# Mutations in a nanobody designed against a CutC homolog

The target is the copper homeostasis protein CutC homolog from Nocardioides.

Target sequence: MSVLLEVAIRSERDVPGAEEGGADRMFLTGNEGLSPDLAATSAVLRVAQVPVRVMLRLNDSFTTNGGEFTRLVGLAEEYVALGAQGVAFGFLDADLEVDVATCRELAGRLPGVPWTFHHAIDSCLDSRRAWRDLLKLPGLDAVHASGSPRGLGVGYDDLLATAQGDERAAALMLPGTDLLPEQVPWLARAGIGQFHVGVQARPGASYKAYVDSGHVRSWRLLLDS

Starting nanobody, numbered sequentially along the chain: ELQLVESGGGLVQAGGSLTVSCAASGFTDGIVIMGWSRQAPGKERELVAAISSGGSIRYADTVKGRFTISRDNAKNTLYLQMNSLKPEDTAMYYCAAAVLESAGRYAFFAKYWGQGTQVTVSG

The two are predicted to dock like this:
Amino acid sequence: MSVLLEVAIRSERDVPGAEEGGADRMFLTGNEGLSPDLAATSAVLRVAQVPVRVMLRLNDSFTTNGGEFTRLVGLAEEYVALGAQGVAFGFLDADLEVDVATCRELAGRLPGVPWTFHHAIDSCLDSRRAWRDLLKLPGLDAVHASGSPRGLGVGYDDLLATAQGDERAAALMLPGTDLLPEQVPWLARAGIGQFHVGVQARPGASYKAYVDSGHVRSWRLLLDS
Amino acid sequence: ELQLVESGGGLVQAGGSLTVSCAASGFTDGIVIMGWSRQAPGKERELVAAISSGGSIRYADTVKGRFTISRDNAKNTLYLQMNSLKPEDTAMYYCAAAVLESAGRYAFFAKYWGQGTQVTVSG
Repeated sequence: MSVLLEVAIRSERDVPGAEEGGADRMFLTGNEGLSPDLAATSAVLRVAQVPVRVMLRLNDSFTTNGGEFTRLVGLAEEYVALGAQGVAFGFLDADLEVDVATCRELAGRLPGVPWTFHHAIDSCLDSRRAWRDLLKLPGLDAVHASGSPRGLGVGYDDLLATAQGDERAAALMLPGTDLLPEQVPWLARAGIGQFHVGVQARPGASYKAYVDSGHVRSWRLLLDS
Repeated sequence: ELQLVESGGGLVQAGGSLTVSCAASGFTDGIVIMGWSRQAPGKERELVAAISSGGSIRYADTVKGRFTISRDNAKNTLYLQMNSLKPEDTAMYYCAAAVLESAGRYAFFAKYWGQGTQVTVSG
């Protein structure tokens, strides 16, 4: 069984390197990890051959309000109309738990559109409750989780333990932030079947460079071994 | 960096009571929630109780009515009063804090843990 490789992209110029390198999915964000503008999104979607998920995030907060929620729904509809095959979002309540009602409502406005719960999971106070809550959400098939908001360098042991203890959570996990090649075999043995690479797919691990097909190929080969 | 130091753990008979405390020191600005988690051997860490900076309180269903969380903001100290203790409450109890932090332009809620204090309920 092939493990899914998701590659972070920022523009249409990242698409050839990601696809030639063997990405199964691309994840598009704008400046500072927020929602990309529509022109940039259109340019990506015109050339992409594999599925693209697009970030739905308008600020650094993990909460939202009625006005912002309306804007997010409109933006999601625009991304889907442009050809996005999925979106990413994540909301927490004031107690730093998954905002199930808000997530369910946004997903409900996008029937048949798969989505990723983004990195907000790592800021949840109660990880066991967070995974239980996420498992109930319709259309959710990926959770960008590193065990810590500081990435897998800090959160690896906790993420691995969660995957080993809960195979339904493991099936949703999409590890990525600061993922190291040596972590992959252990995470895959724990039941994780999808992986995200960001700056690791770029020369010098920098967003100043475009995604490089050789870097992506190296990750592809690791995941297939 | 924020430091959390637990104390007050020990051995107690079933039906008894115990209070554990957690002193927070260092960079305490930005703490938005403090709480208690516990971990029994071979089990996942689970949240027991939490209190937000605004005073909102949550409990796990397994401890509601038996445990009380409170905070002394002047001393930066968190307490967990545990009554009607059961053998199933035996665990290492960790103080936890969620802190609003930034890395470059990216804001997130970092979780900090103490080293834990052991509570053992016999009988």

All structures and binding effects described here come from computation, not from experiment.

1. The first design carries R105G+Y106L+F109Y in CDR3, removing a positive charge, making one aromatic side chain aliphatic and adding a hydroxyl to another. The starting nanobody has no reliable placement on the target, so the old residues have no assignable partners. Predicted affinity falls. The mutant cannot be placed either, and the start remains the running best.

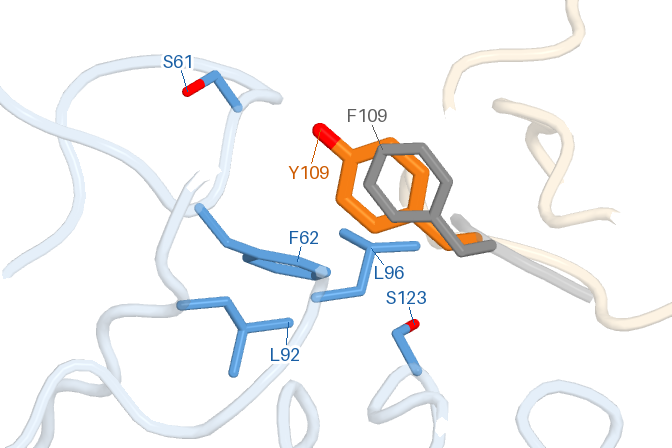
F109Y beside target Phe62, Leu96 and Ser123, with the old side chain in gray, the new one in orange and target residues in blue. Each close-up shows one of several predicted models, with close polar atoms joined by dashes; the description keeps to bonds found in a majority of the models.

2. S56W+F109Y+Y112H puts a bulky indole in CDR2 and alters two CDR3 rings, all at positions with unknown partners. Computed binding goes down relative to the start, and no dependable structure shows why.

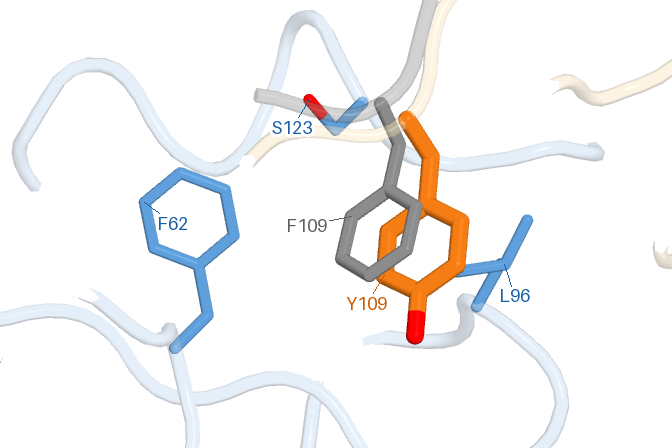
F109Y with target Phe62, Leu96 and Ser123.

3. Y106D+F108S+F109H exchanges three CDR3 aromatics, their contacts undefined, for more polar residues. This is predicted to destabilize the complex. Loss of hydrophobic surface could be responsible, although the binding geometry remains uncertain.

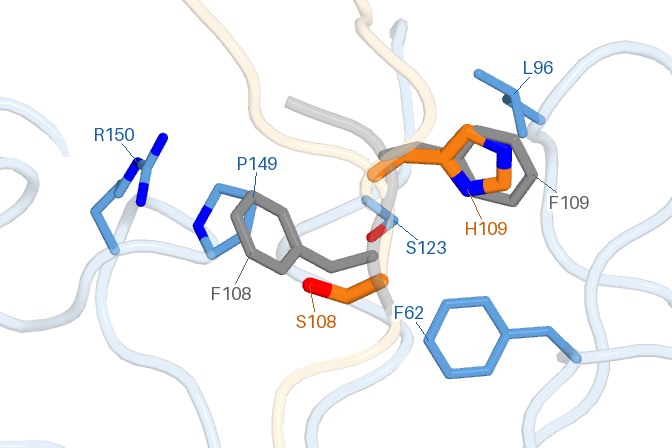
F108S+F109H with target Phe62, Leu96, Pro149 and Arg150.

4. S52G+E101S+A107V removes a CDR2 hydroxyl and a CDR3 charge and adds a branched side chain, again without known contacts to lose. Predicted affinity falls below that of the start. The model is too uncertain to single out a mutation.

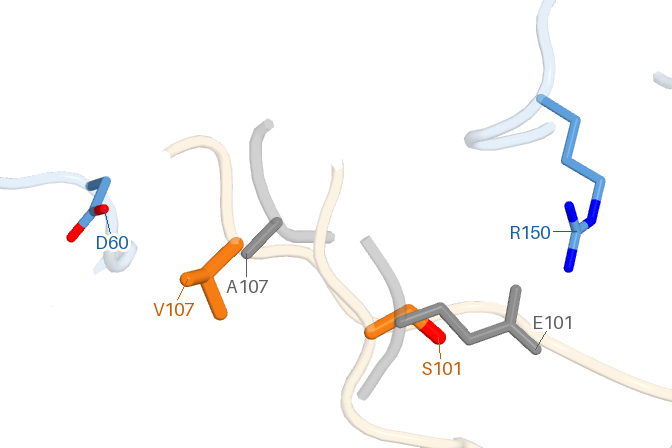
E101S+A107V with target Asp60 and Arg150.

5. A107G deletes one CDR3 methyl group that has no established partner. Computed binding goes down. Glycine may loosen the loop, but there is no trustworthy interface against which to check this.

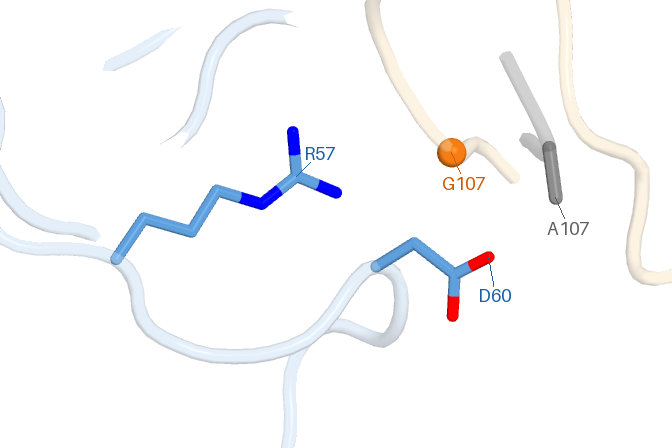
A107G with target Arg57 and Asp60.

6. R58S+R105E+Y106R redistributes charge across CDR2 and CDR3, at positions whose contacts are unresolved. The combination is predicted to destabilize the complex. Its orientation is also unresolved, and the start is still the running best.

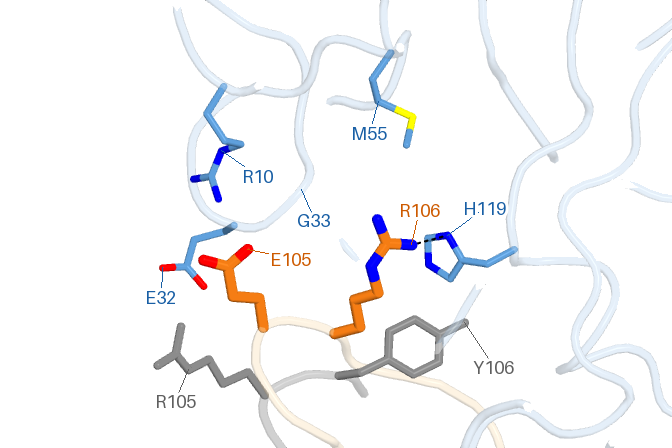
R105E+Y106R near target Arg10, Glu32 and His119, with the old binder superimposed on the new pose.

7. L100R+F109Y+A110D makes three nonpolar CDR3 residues, none with a known partner, charged or more polar. Predicted affinity rises, and this design becomes the running best. The nanobody now has a defined position: its Tyr109 rests against target Phe62, Leu96 and Ser123, with a backbone hydrogen bond to that serine. Binder Asp110 forms a salt bridge with target Arg150, while binder Arg100 only grazes target Asp60 and Ser61. An aromatic anchor beside a charge pair plausibly fixes the loop, but F109Y also appears in designs 1 and 2 and cannot take the credit alone.

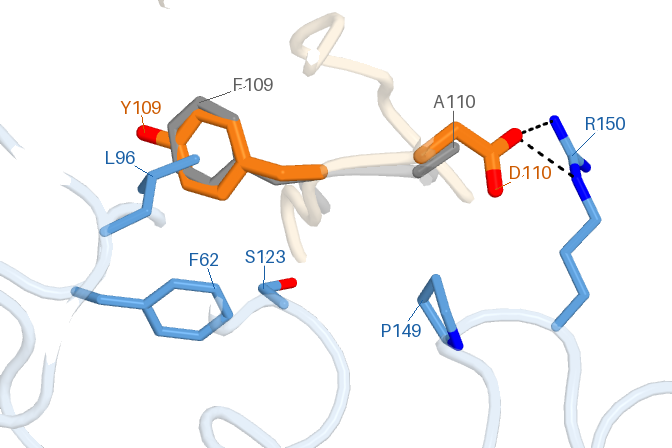
F109Y+A110D with target Phe62, Leu96, Ser123 and Arg150.

8. V32T+S56Y+D110F alters binder Val32 and Ser56, which lightly touch target Leu96 and Asp95 respectively, and Asp110, the partner of target Arg150. Computed binding goes down sharply. The defined placement is lost, perhaps because phenylalanine cannot keep the salt bridge, though the other mutations may contribute.

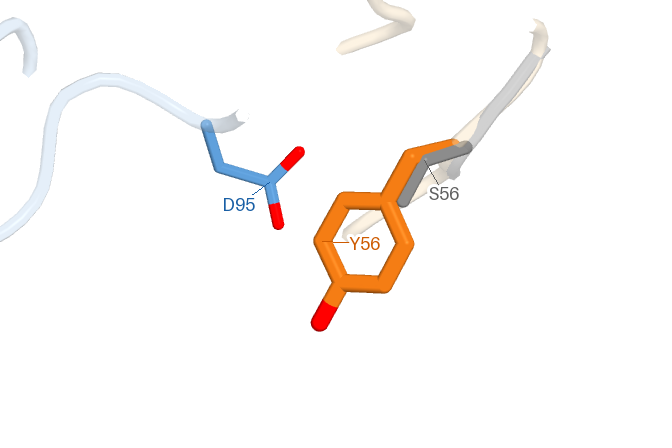
S56Y near target Asp95, with the variant superimposed on the earlier design's pose.

9. In S52N+A98V+Y106R, the old serine and alanine just reach target Asp95 and Leu96 respectively, and the old tyrosine lies against target His119. Predicted affinity rises greatly, and all three mutations are carried forward. Binder Asn52 hydrogen-bonds to target Asp95, and binder Val98 fits against target Leu96 and Leu125. Binder Arg106 forms salt bridges with target Glu32 and Asp60, despite the nearby positive charge of target Arg57. Better hydrophobic filling and polar pairing probably combine, but their shares cannot be separated.

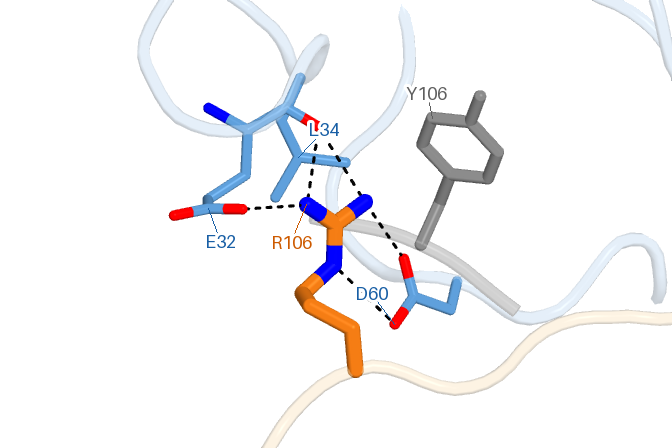
Y106R near target Glu32, Leu34 and Asp60, with the old binder superimposed on the new pose.

10. N52D+V98Y+Y109E changes the asparagine bonded to target Asp95, the valine against target Leu96 and Leu125, and the tyrosine against target Phe62, Leu96 and Ser123. It is predicted to destabilize the complex severely. No reliable placement survives. Repulsion between acids, crowding at the leucines and loss of aromatic packing are all plausible causes.

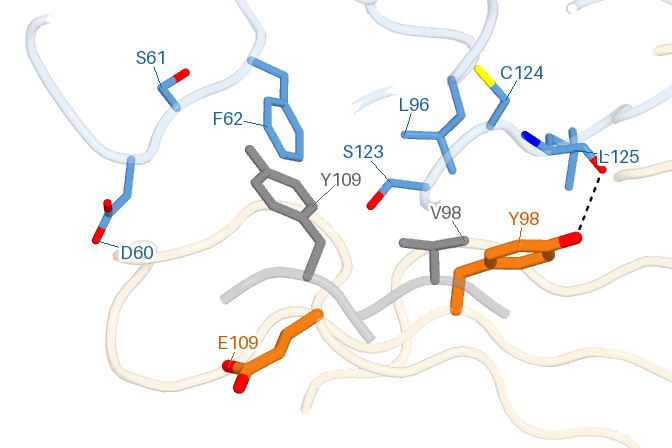
V98Y+Y109E with target Phe62, Leu96, Ser123 and Leu125.

11. M34Y+N52Y+D110E enlarges a methionine that brushes target Leu125, along with the partners of target Asp95 and Arg150. Predicted affinity falls steeply, and the orientation becomes uncertain. Since charge is preserved, side-chain size or reach may be the problem.

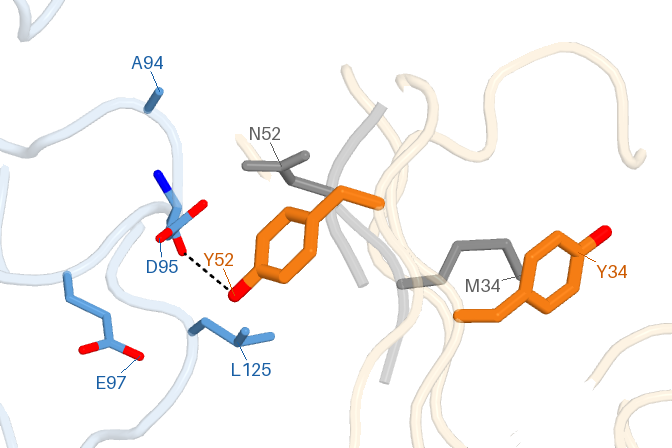
M34Y+N52Y with target Asp95, Glu97 and Leu125.

12. I33V shortens a CDR1 residue that contacts target Asp95, Leu96 and Leu125. Computed binding goes up, giving a new running best. Valine keeps both leucine contacts and drops the one with the aspartate, so it may relieve crowding of a nonpolar group against that acid.

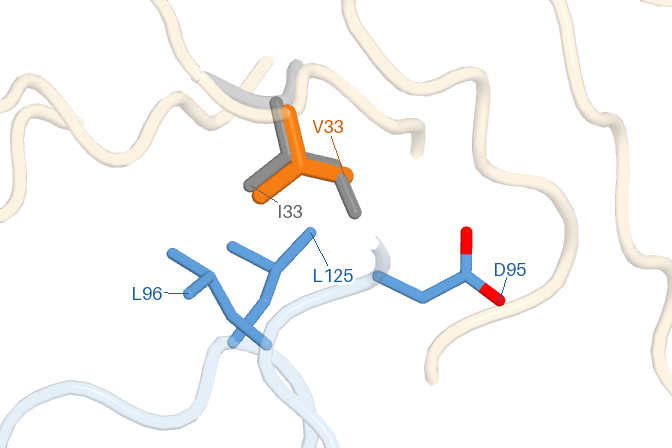
I33V with target Asp95, Leu96 and Leu125.

13. V33G removes the same side chain, which lies against target Leu96 and Leu125. Predicted affinity is essentially unchanged, and the running best keeps valine. Glycine scarcely reaches the leucines, but binder Arg58 gains a hydrogen bond to the backbone of target Asp95, among other shifts. Packing at position 33 seems dispensable, or readily compensated.

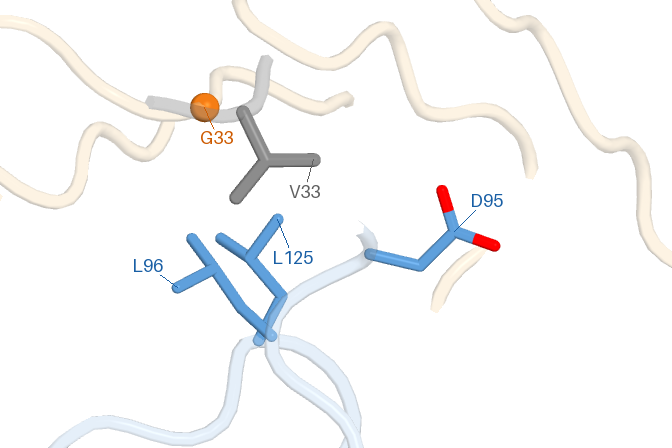
V33G with target Asp95, Leu96 and Leu125.

14. V32L+V33G+G54R replaces two valines that contact target Leu96, the second also Leu125, and a CDR2 glycine with no lasting contact. The set is predicted to stabilize the complex and is carried forward. Binder Leu32 lies against target Leu96, while binder Arg54 merely skims target Ala94. Binder Arg58, Tyr109 and Tyr112 gain hydrogen bonds to target Asp95, Ser123 and Arg150 respectively. Because V33G alone is neutral, the gain probably requires at least one of the other mutations.

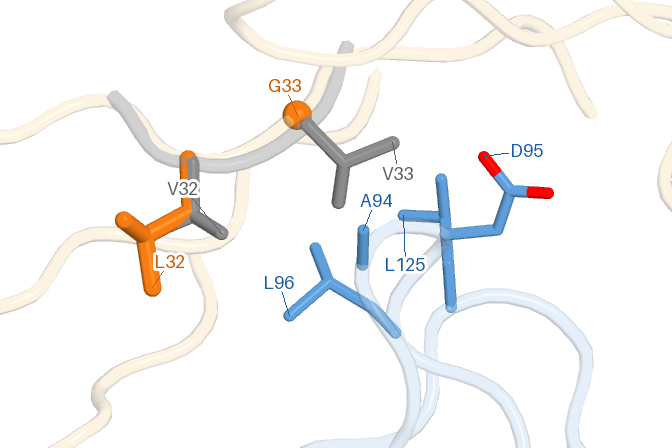
V32L+V33G with target Ala94, Asp95, Leu96 and Leu125.

15. R54N+A96K+F108L alters binder Arg54 and Ala96, in marginal contact with target Ala94 and Leu125 respectively, and binder Phe108, which has no consistent partner. Computed binding goes down. Binder Lys96 now meets target Leu125 and hydrogen-bonds to its backbone, and binder Leu108 contacts target Asp60. However, binder Arg106 loses its packing against target Glu32, and binder Ala107 its backbone hydrogen bond to target Asp60. Rearranging CDR3 may cost more than the added contacts return.

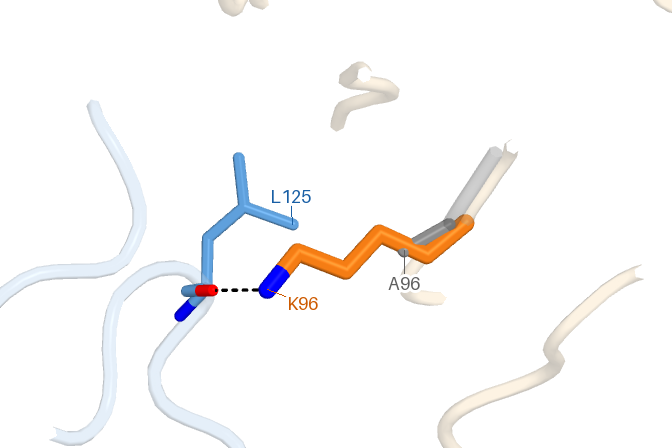
A96K with target Leu125.

16. Y109A removes the ring that rests against target Ser61, Phe62, Leu96 and Ser123. The result is a large fall in predicted affinity. Alanine keeps the backbone hydrogen bond to target Ser123 but loses the packing, and binder Arg58 loses its salt bridge with target Asp95. This single mutation suggests that the ring is an anchor that also steadies other parts of the interface.

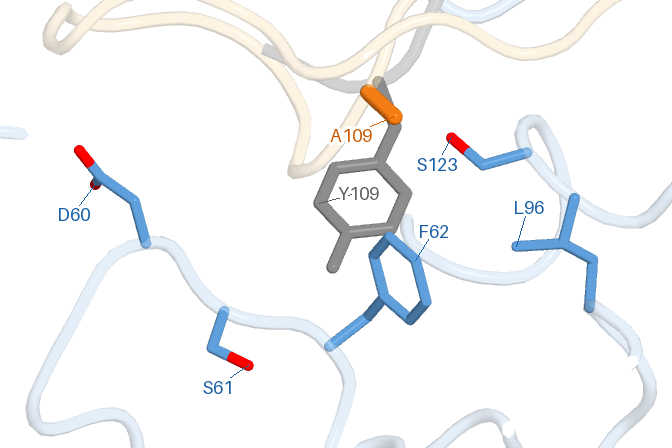
Y109A with target Ser61, Phe62, Leu96 and Ser123.

17. L32Y+R58Q+R105K changes the leucine against target Leu96, the arginine that forms salt bridges with target Asp95 and Glu97, and an arginine without a stable contact. Computed binding goes down markedly. Binder Gln58 hydrogen-bonds to target Glu97, binder Tyr32 to the backbone of target Ala94, and binder Lys105 pairs with target Glu32. These gains may fail to replace the Arg58 salt bridges, although lost CDR3 contacts, including binder Val98 with target Leu96, could also matter.

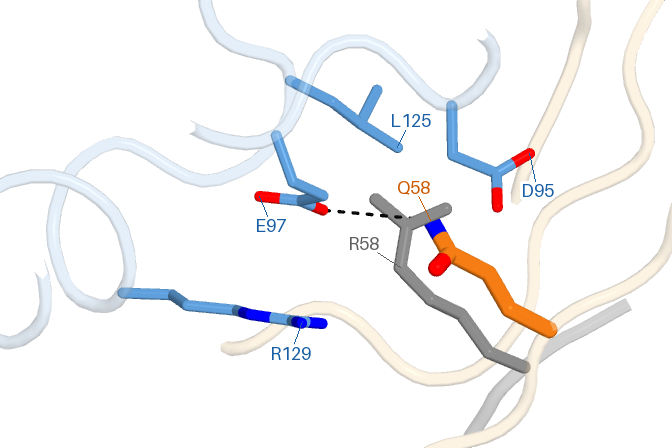
R58Q with target Asp95, Glu97, Leu125 and Arg129.

Design 14 is the best overall, with predicted affinity far above that of the start, from which it differs by V32L+I33G+S52N+G54R+A98V+L100R+Y106R+F109Y+A110D.

Final sequence: ELQLVESGGGLVQAGGSLTVSCAASGFTDGILGMGWSRQAPGKERELVAAINSRGSIRYADTVKGRFTISRDNAKNTLYLQMNSLKPEDTAMYYCAAVVRESAGRRAFYDKYWGQGTQVTVSG

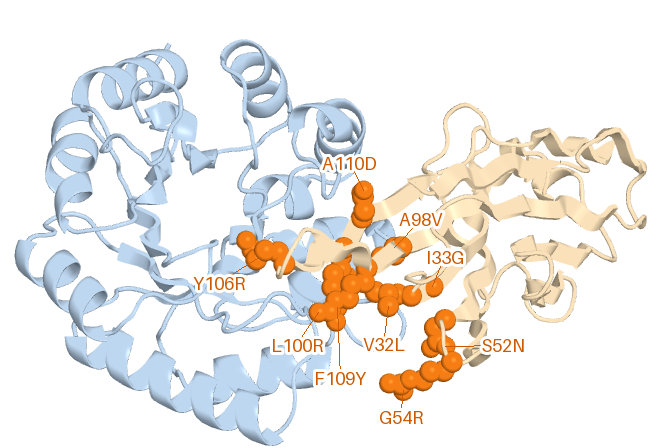
The final complex, with the target in pale blue, the binder in pale orange and side chains that differ from the start as orange spheres.

The predictions favor a binder that covers the hydrophobic surface around target Phe62 and Leu96. The clearest evidence is for a large ring, here tyrosine, at binder position 109. Medium-sized aliphatic residues at binder positions 32 and 98 complete the cover, while position 33 does better with valine or glycine than with isoleucine.

Around this patch, the predictions favor complementary polar groups, although the evidence comes from combined mutations. Binder Arg58 pairs with target Asp95 and Glu97, binder Asn52 with target Asp95, binder Arg106 with target Glu32, and binder Asp110 with target Arg150. The models argue most directly against removing the ring at binder position 109. More tentatively, they disfavor neutralizing positions 58 or 110, placing acids at 52 or 109, and introducing bulky tyrosines at 32, 34, 52 or 98.